# Nanobody variants against a DUF86 domain-containing protein

A positively charged lysine sits in a loop beside helices bearing exposed leucines at this site on the DUF86 domain-containing protein from Clostridiales bacterium. All structures and outcomes below are model predictions, untested by experiment.

Target: MKQADRTIIEKMIGYCDQISAMMERFGRDLESFRQDKAYQYAVSMCILQIGELINRLSPEVMETNVQVPWRLIRAMRNVFAHDYDRTKPLTVWQTITEDIPALRAQLLSMLDEESDTRQ

Starting nanobody: QVQLVESGGGLVQAGGSLRLSCAASGFTLRRIFMHWYRQAPGKEREWVAAINWSSGTTHYADSVKGRFTISRDNAKNTVYLQMNSLKPEDTAVYYCNVDGFSSEYYFYDYWGQGTQVTVSA

Residues are numbered sequentially along each chain, without an antibody numbering scheme, and every swap is in the binder. Initially, binder D109 formed a salt bridge with that lysine, target K88, and binder R31 formed one with target D99. Binder F33 lay against target L90 and Q94, and binder F101 covered target L72, A75, M76 and V79.

## F33L/S55H/Y106D

This variant outperformed the starting design in silico. In CDR1, the smaller L33 kept contact with target Q94 but lost L90. In CDR2, H55 made a hydrogen bond to target E98, where serine had no steady partner. CDR3 position 106 had no stable contact before or after. The new bond may have helped, though no swap was isolated. All three were carried into the running best.

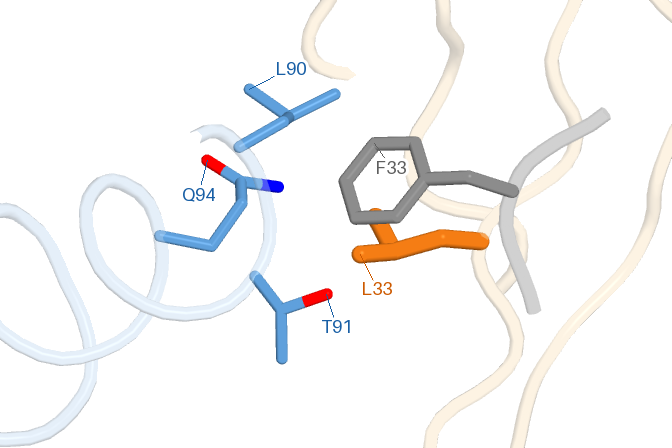
F33L near target L90, T91 and Q94, with the old side chain gray, the new one orange and target residues blue. Dashes in these pictures mark polar contacts in a single prediction; the discussion ignores those that don't recur across predictions.

## L33F/N52G/H55D

These swaps were predicted to strengthen binding relative to the running best. The restored F33 regained target L90. In CDR2, G52 gave up faint contacts with target Q94 and E98, and D55 lost the hydrogen bond to E98.

In CDR3, binder Y105 gained a backbone hydrogen bond to target N78, and binder F107 settled against N78 and H82. These gains may have outweighed the losses, which also included binder R31's hydrogen bond to target T95 and the packing of framework Y37 and W47 on target K88 and L30. This became the running best, retaining D106.

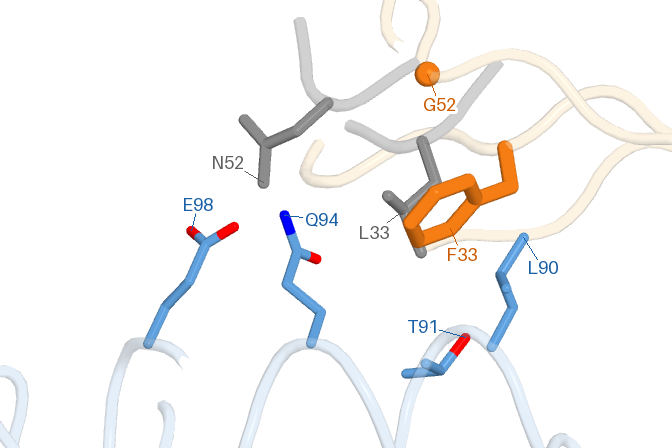
L33F and N52G near target L90, T91, Q94 and E98.

## G52P/Y105E/D106G

The variant was predicted to bind much more weakly than the running best. No reliable pose emerged, so its contacts are unknown. Binder Y105 had rested on target R71, L72 and A75, a largely nonpolar patch that glutamate probably suits poorly. Proline at 52 and glycine at 106 may also have altered their loops.

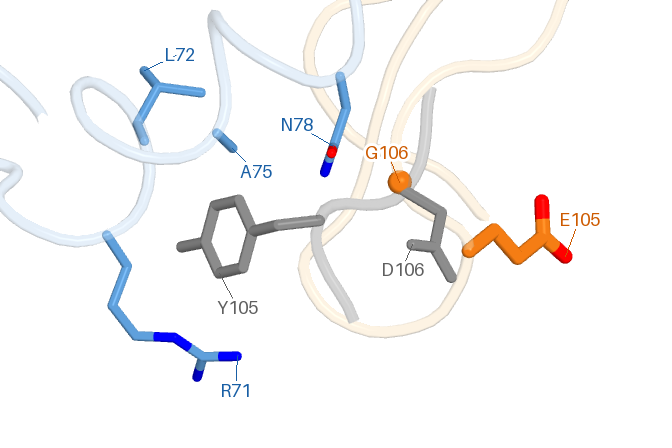
Y105E and D106G, overlaid on the earlier pose, near target R71, L72, A75 and N78.

## S103T/Y108H/D109K

This CDR3 combination underperformed by a wide margin in silico. K109 lost aspartate's salt bridge to target K88, and binder D99's salt bridge and F107's packing on that lysine also disappeared. T103 and H108 shed only marginal contacts with target R71 and H82. Charge reversal beside K88 is a plausible cause, though binder D55 also came near the like-charged target E98.

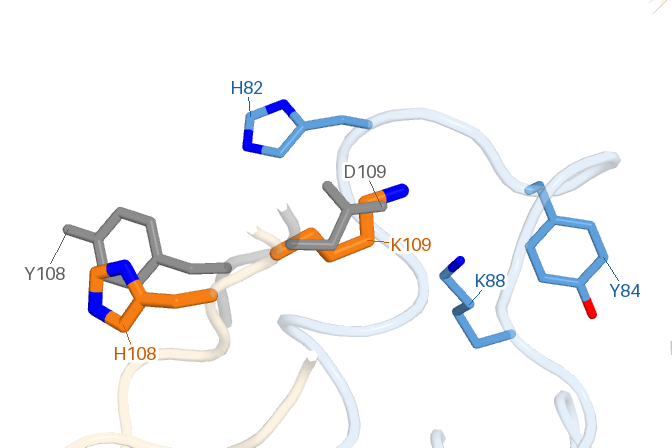
D109K and Y108H near target H82, Y84 and K88.

## N97V/Y105P/F107M

Predicted binding weakened sharply with these CDR3 swaps, and the model could not place the binder with confidence. Binder N97 had only grazed target K88, but F107 had spanned target N78, V79, H82 and K88. Methionine lacks its flat ring, while proline at 105 removes another ring and constrains the backbone that had bonded to N78.

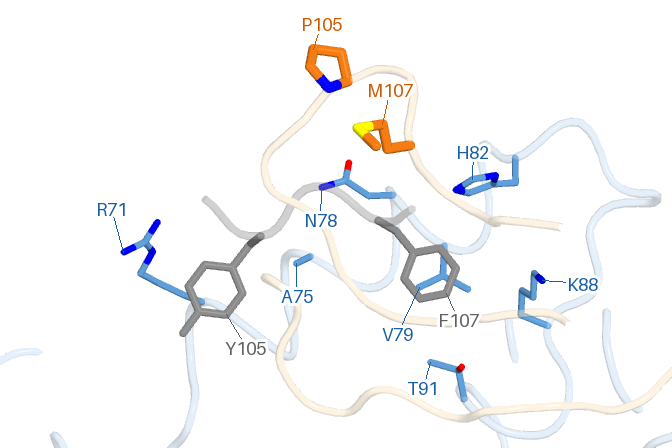
F107M and Y105P, overlaid on the earlier pose, near target R71, A75, N78, V79, H82 and K88.

## F33Y/Y105F/Y108K

The running best far outperformed this variant in silico. Y33 kept its packing and added a hydrogen bond to target Q94. F105 retained target R71, L72 and the backbone bond to N78, but lost A75. Target H82 lost contact with binder positions 107 and 108, while binder F101 and F107 gained target M76 and T91, respectively. These modest changes do not readily explain so large a drop.

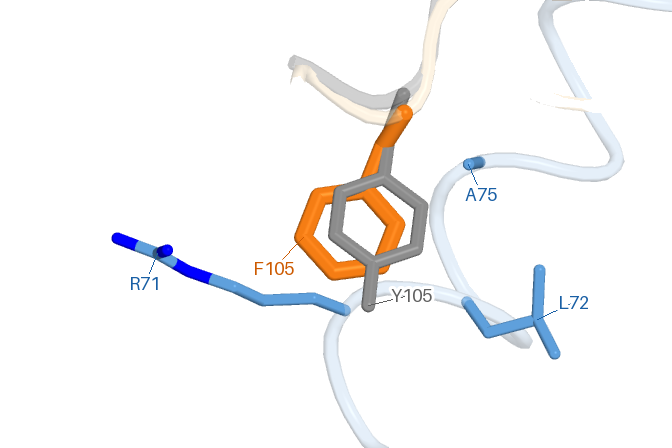
Y105F near target R71, L72 and A75.

## Y105E/D106G/F107L

These swaps were predicted to weaken binding greatly and yielded no dependable pose. They removed both the binder ring on target R71, L72 and A75 and the one spanning N78 to K88. Leucine remains hydrophobic but may cover less surface. Y105E/D106G had already appeared in a poorly performing variant, so F107L's share is unclear.

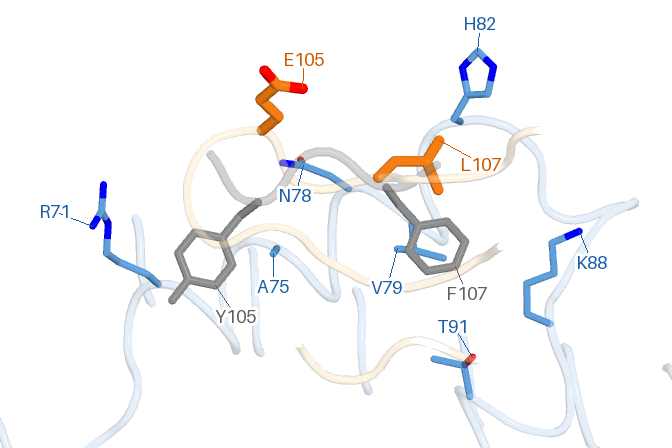
F107L and Y105E near target R71, A75, N78, V79, H82 and K88.

## F33L/Y105G/D106Y

Here the binder was predicted to bind far more weakly. The pose shifted, and although L33 touched target L90, T91 and Q94, G105 only brushed the patch that tyrosine had covered. Y106 found no steady partner, suggesting that a ring one position along was no substitute. Binder R31 also lost target L72, and F107 lost N78 and H82.

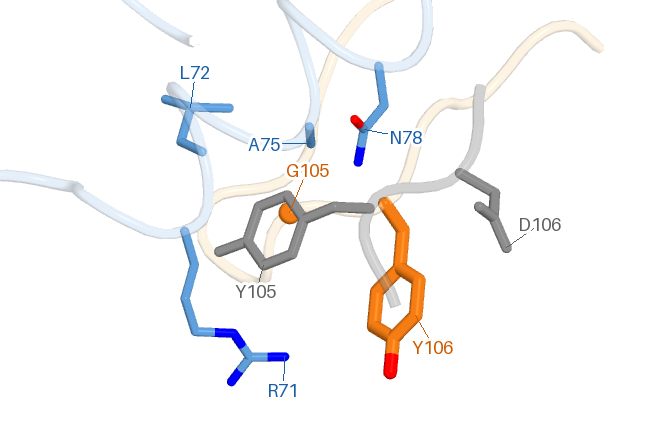
Y105G and D106Y near target R71, L72, A75 and N78.

## Y105F/Y108E/D109N

This variant underperformed the running best in silico. F105 preserved tyrosine's contacts, while E108 lost a faint touch on target H82. Neutral N109 no longer engaged target K88, and binder D99 and F107 let go of it too. Binder H35 and Y37 gained contacts with target T87, but these apparently did not compensate.

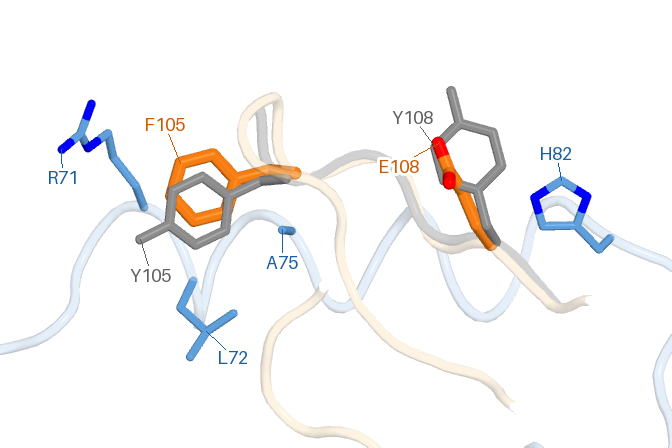
Y105F and Y108E near target R71, L72, A75 and H82.

## H35F/N97W/S103E

A large loss of predicted binding followed these swaps, with no trustworthy pose. In the running best, CDR1 residue H35 lay against target L90, while binder N97 and S103 skimmed target K88 and R71. Two bulkier residues near K88 and L90 may have crowded the interface.

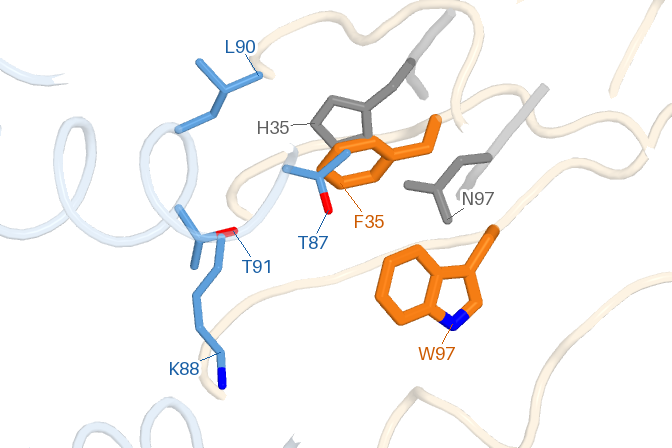
H35F and N97W near target T87, K88, L90 and T91.

## F33M/N97Q/D99S

The variant fell far behind the running best in silico, and its placement was uncertain. Serine at binder position 99 removed a charge that had paired with target K88. Methionine replaced the ring on target L90 and Q94, and glutamine lengthened a side chain near K88. Any of these could have contributed.

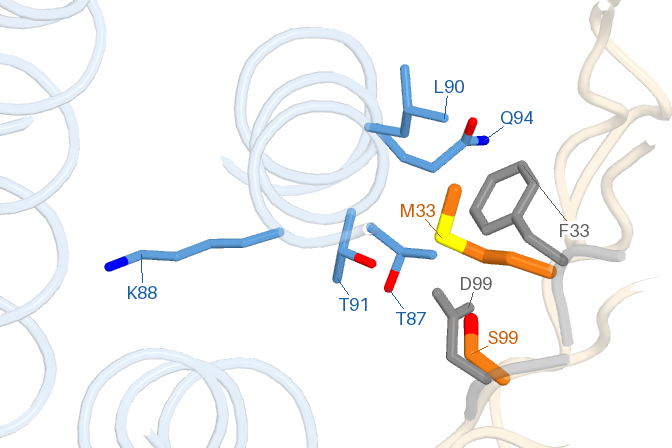
F33M and D99S near target T87, K88, L90, T91 and Q94.

## E104R/Y105G/F107Y

Binding was predicted to be much weaker. R104, like glutamate, merely grazed target R71. G105 kept only a trace of contact with target A75, and Y107 held V79 alone of phenylalanine's partners. Binder D99 traded its salt bridge to target K88 for a hydrogen bond to T91. Reduced aromatic packing and the lost charge pair probably both mattered.

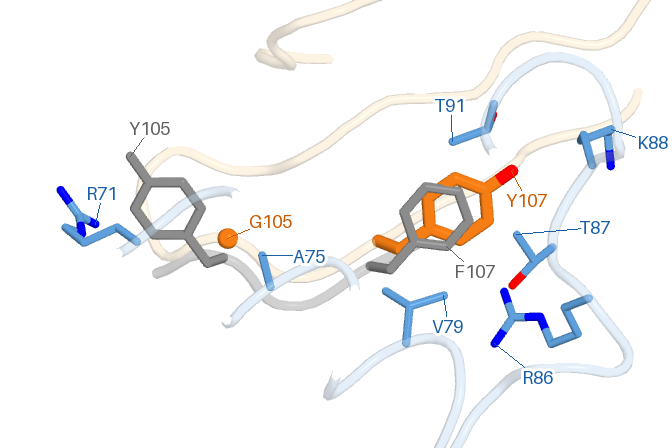
F107Y and Y105G near target R71, A75, V79, K88 and T91.

## F33L/Y105D/F107Y

This combination also underperformed heavily in silico. L33 kept target L90 and Q94, but D105 lost A75 and the backbone bond to N78. Y107 retained target N78 and V79 while losing H82 and K88, and binder D99 again switched from K88 to T91. That switch accompanied both F107Y variants, so the added hydroxyl may fit poorly, although both also changed position 105.

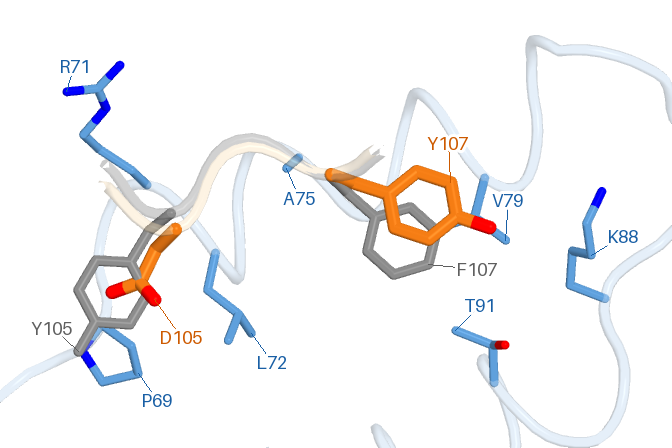
F107Y and Y105D, with the old binder overlaid on the new pose, near target R71, L72, A75, V79 and K88.

## N97T/F101P/D109F

These CDR3 swaps were predicted to weaken binding severely, leaving no credible pose. Binder F101 had covered target L72, A75, V79 and T91, a surface proline is unlikely to fill. F109 could not supply aspartate's charge to target K88, and T97 replaced a residue that had scarcely reached it.

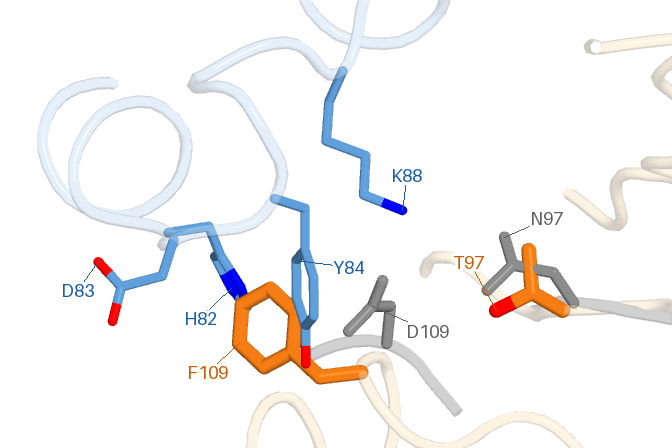
D109F and N97T, overlaid on the earlier pose, near target H82, D83, Y84 and K88.

## F33V/S103L/F107L

The model predicted far weaker binding and could not settle on a pose. Smaller aliphatic side chains replaced the binder rings on target L90 and Q94 and on N78, V79, H82 and K88. L103 added bulk near target R71. Hydrophobicity alone may not replace the rings' shape.

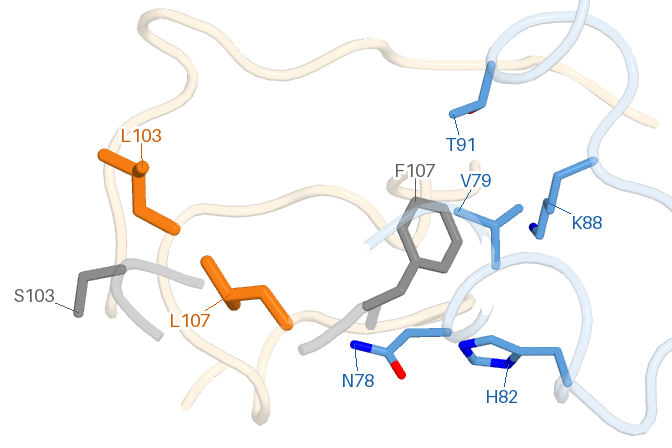
F107L and S103L, overlaid on the earlier pose, near target N78, V79, H82, K88 and T91.

## F33L/F107L/Y108W

This variant substantially underperformed in silico, again without a reliable pose. L33 had been tolerated in an earlier running best, which points toward L107 or the bulkier W108 near target H82. Every variant carrying F107L lacked a convincing pose, though none carried it alone.

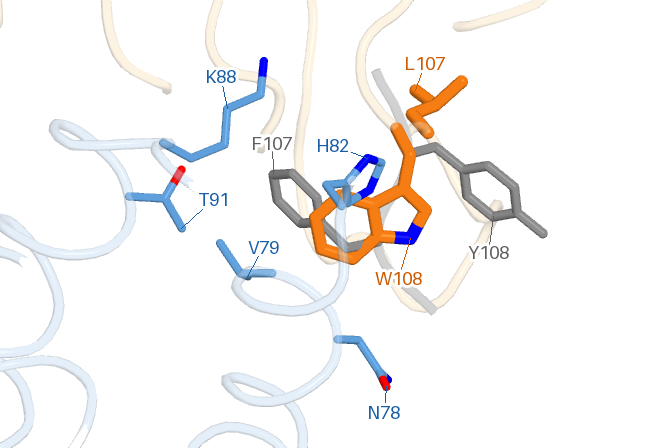
F107L and Y108W, overlaid on the earlier pose, near target N78, V79, H82, K88 and T91.

## S103A/E104D/D109P

Predicted binding dropped steeply. A103 and D104 kept their predecessors' slight contact with target R71, but P109 lost the salt bridge and packing with target K88. Binder D99's salt bridge vanished too, and F107 left target H82. As with lysine and asparagine at 109, losing this aspartate appeared to loosen the wider hold on K88.

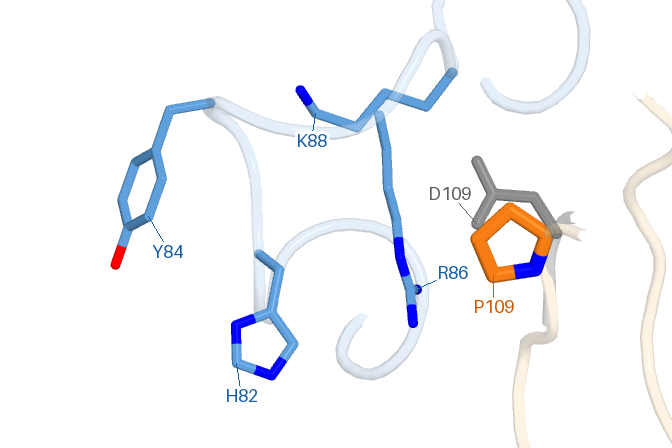
D109P near target H82, Y84, R86 and K88.

## The final design

The best design overall came from the second variant and differed from the start by N52G/S55D/Y106D. It far outperformed the start in silico, with a moderately confident interface. None of the three new residues made substantial target contact, so their benefit may have been indirect, perhaps through loop positioning.

Final nanobody: QVQLVESGGGLVQAGGSLRLSCAASGFTLRRIFMHWYRQAPGKEREWVAAIGWSDGTTHYADSVKGRFTISRDNAKNTVYLQMNSLKPEDTAVYYCNVDGFSSEYDFYDYWGQGTQVTVSA

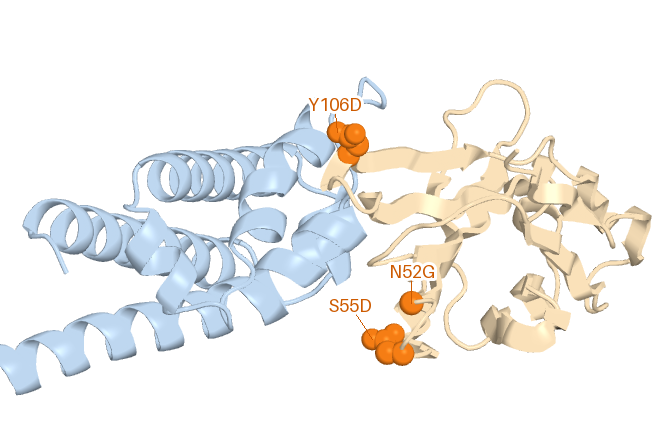
The final complex, with the target pale blue, the binder pale orange and side chains that differ from the start as orange spheres.

## What the target wants from a binder

The predictions favor acidic residues at binder positions 99 and 109 to pair with target K88, alongside three CDR3 rings. F101 covers target L72, A75, V79 and T91; Y105 covers R71, L72 and A75, with a backbone bond to N78; and F107 covers N78, V79, H82 and K88. Outside CDR3, the favored design keeps binder R31 paired with target D99, and binder F33, H35 and H59 against target L90.

The predictions argue against removing or reversing the charges beside target K88, putting glycine, proline or an acid at binder 105, replacing F107 even with similar residues, or adding bulk at binder 35 and 97. Because swaps were always made in groups, these preferences remain inferences.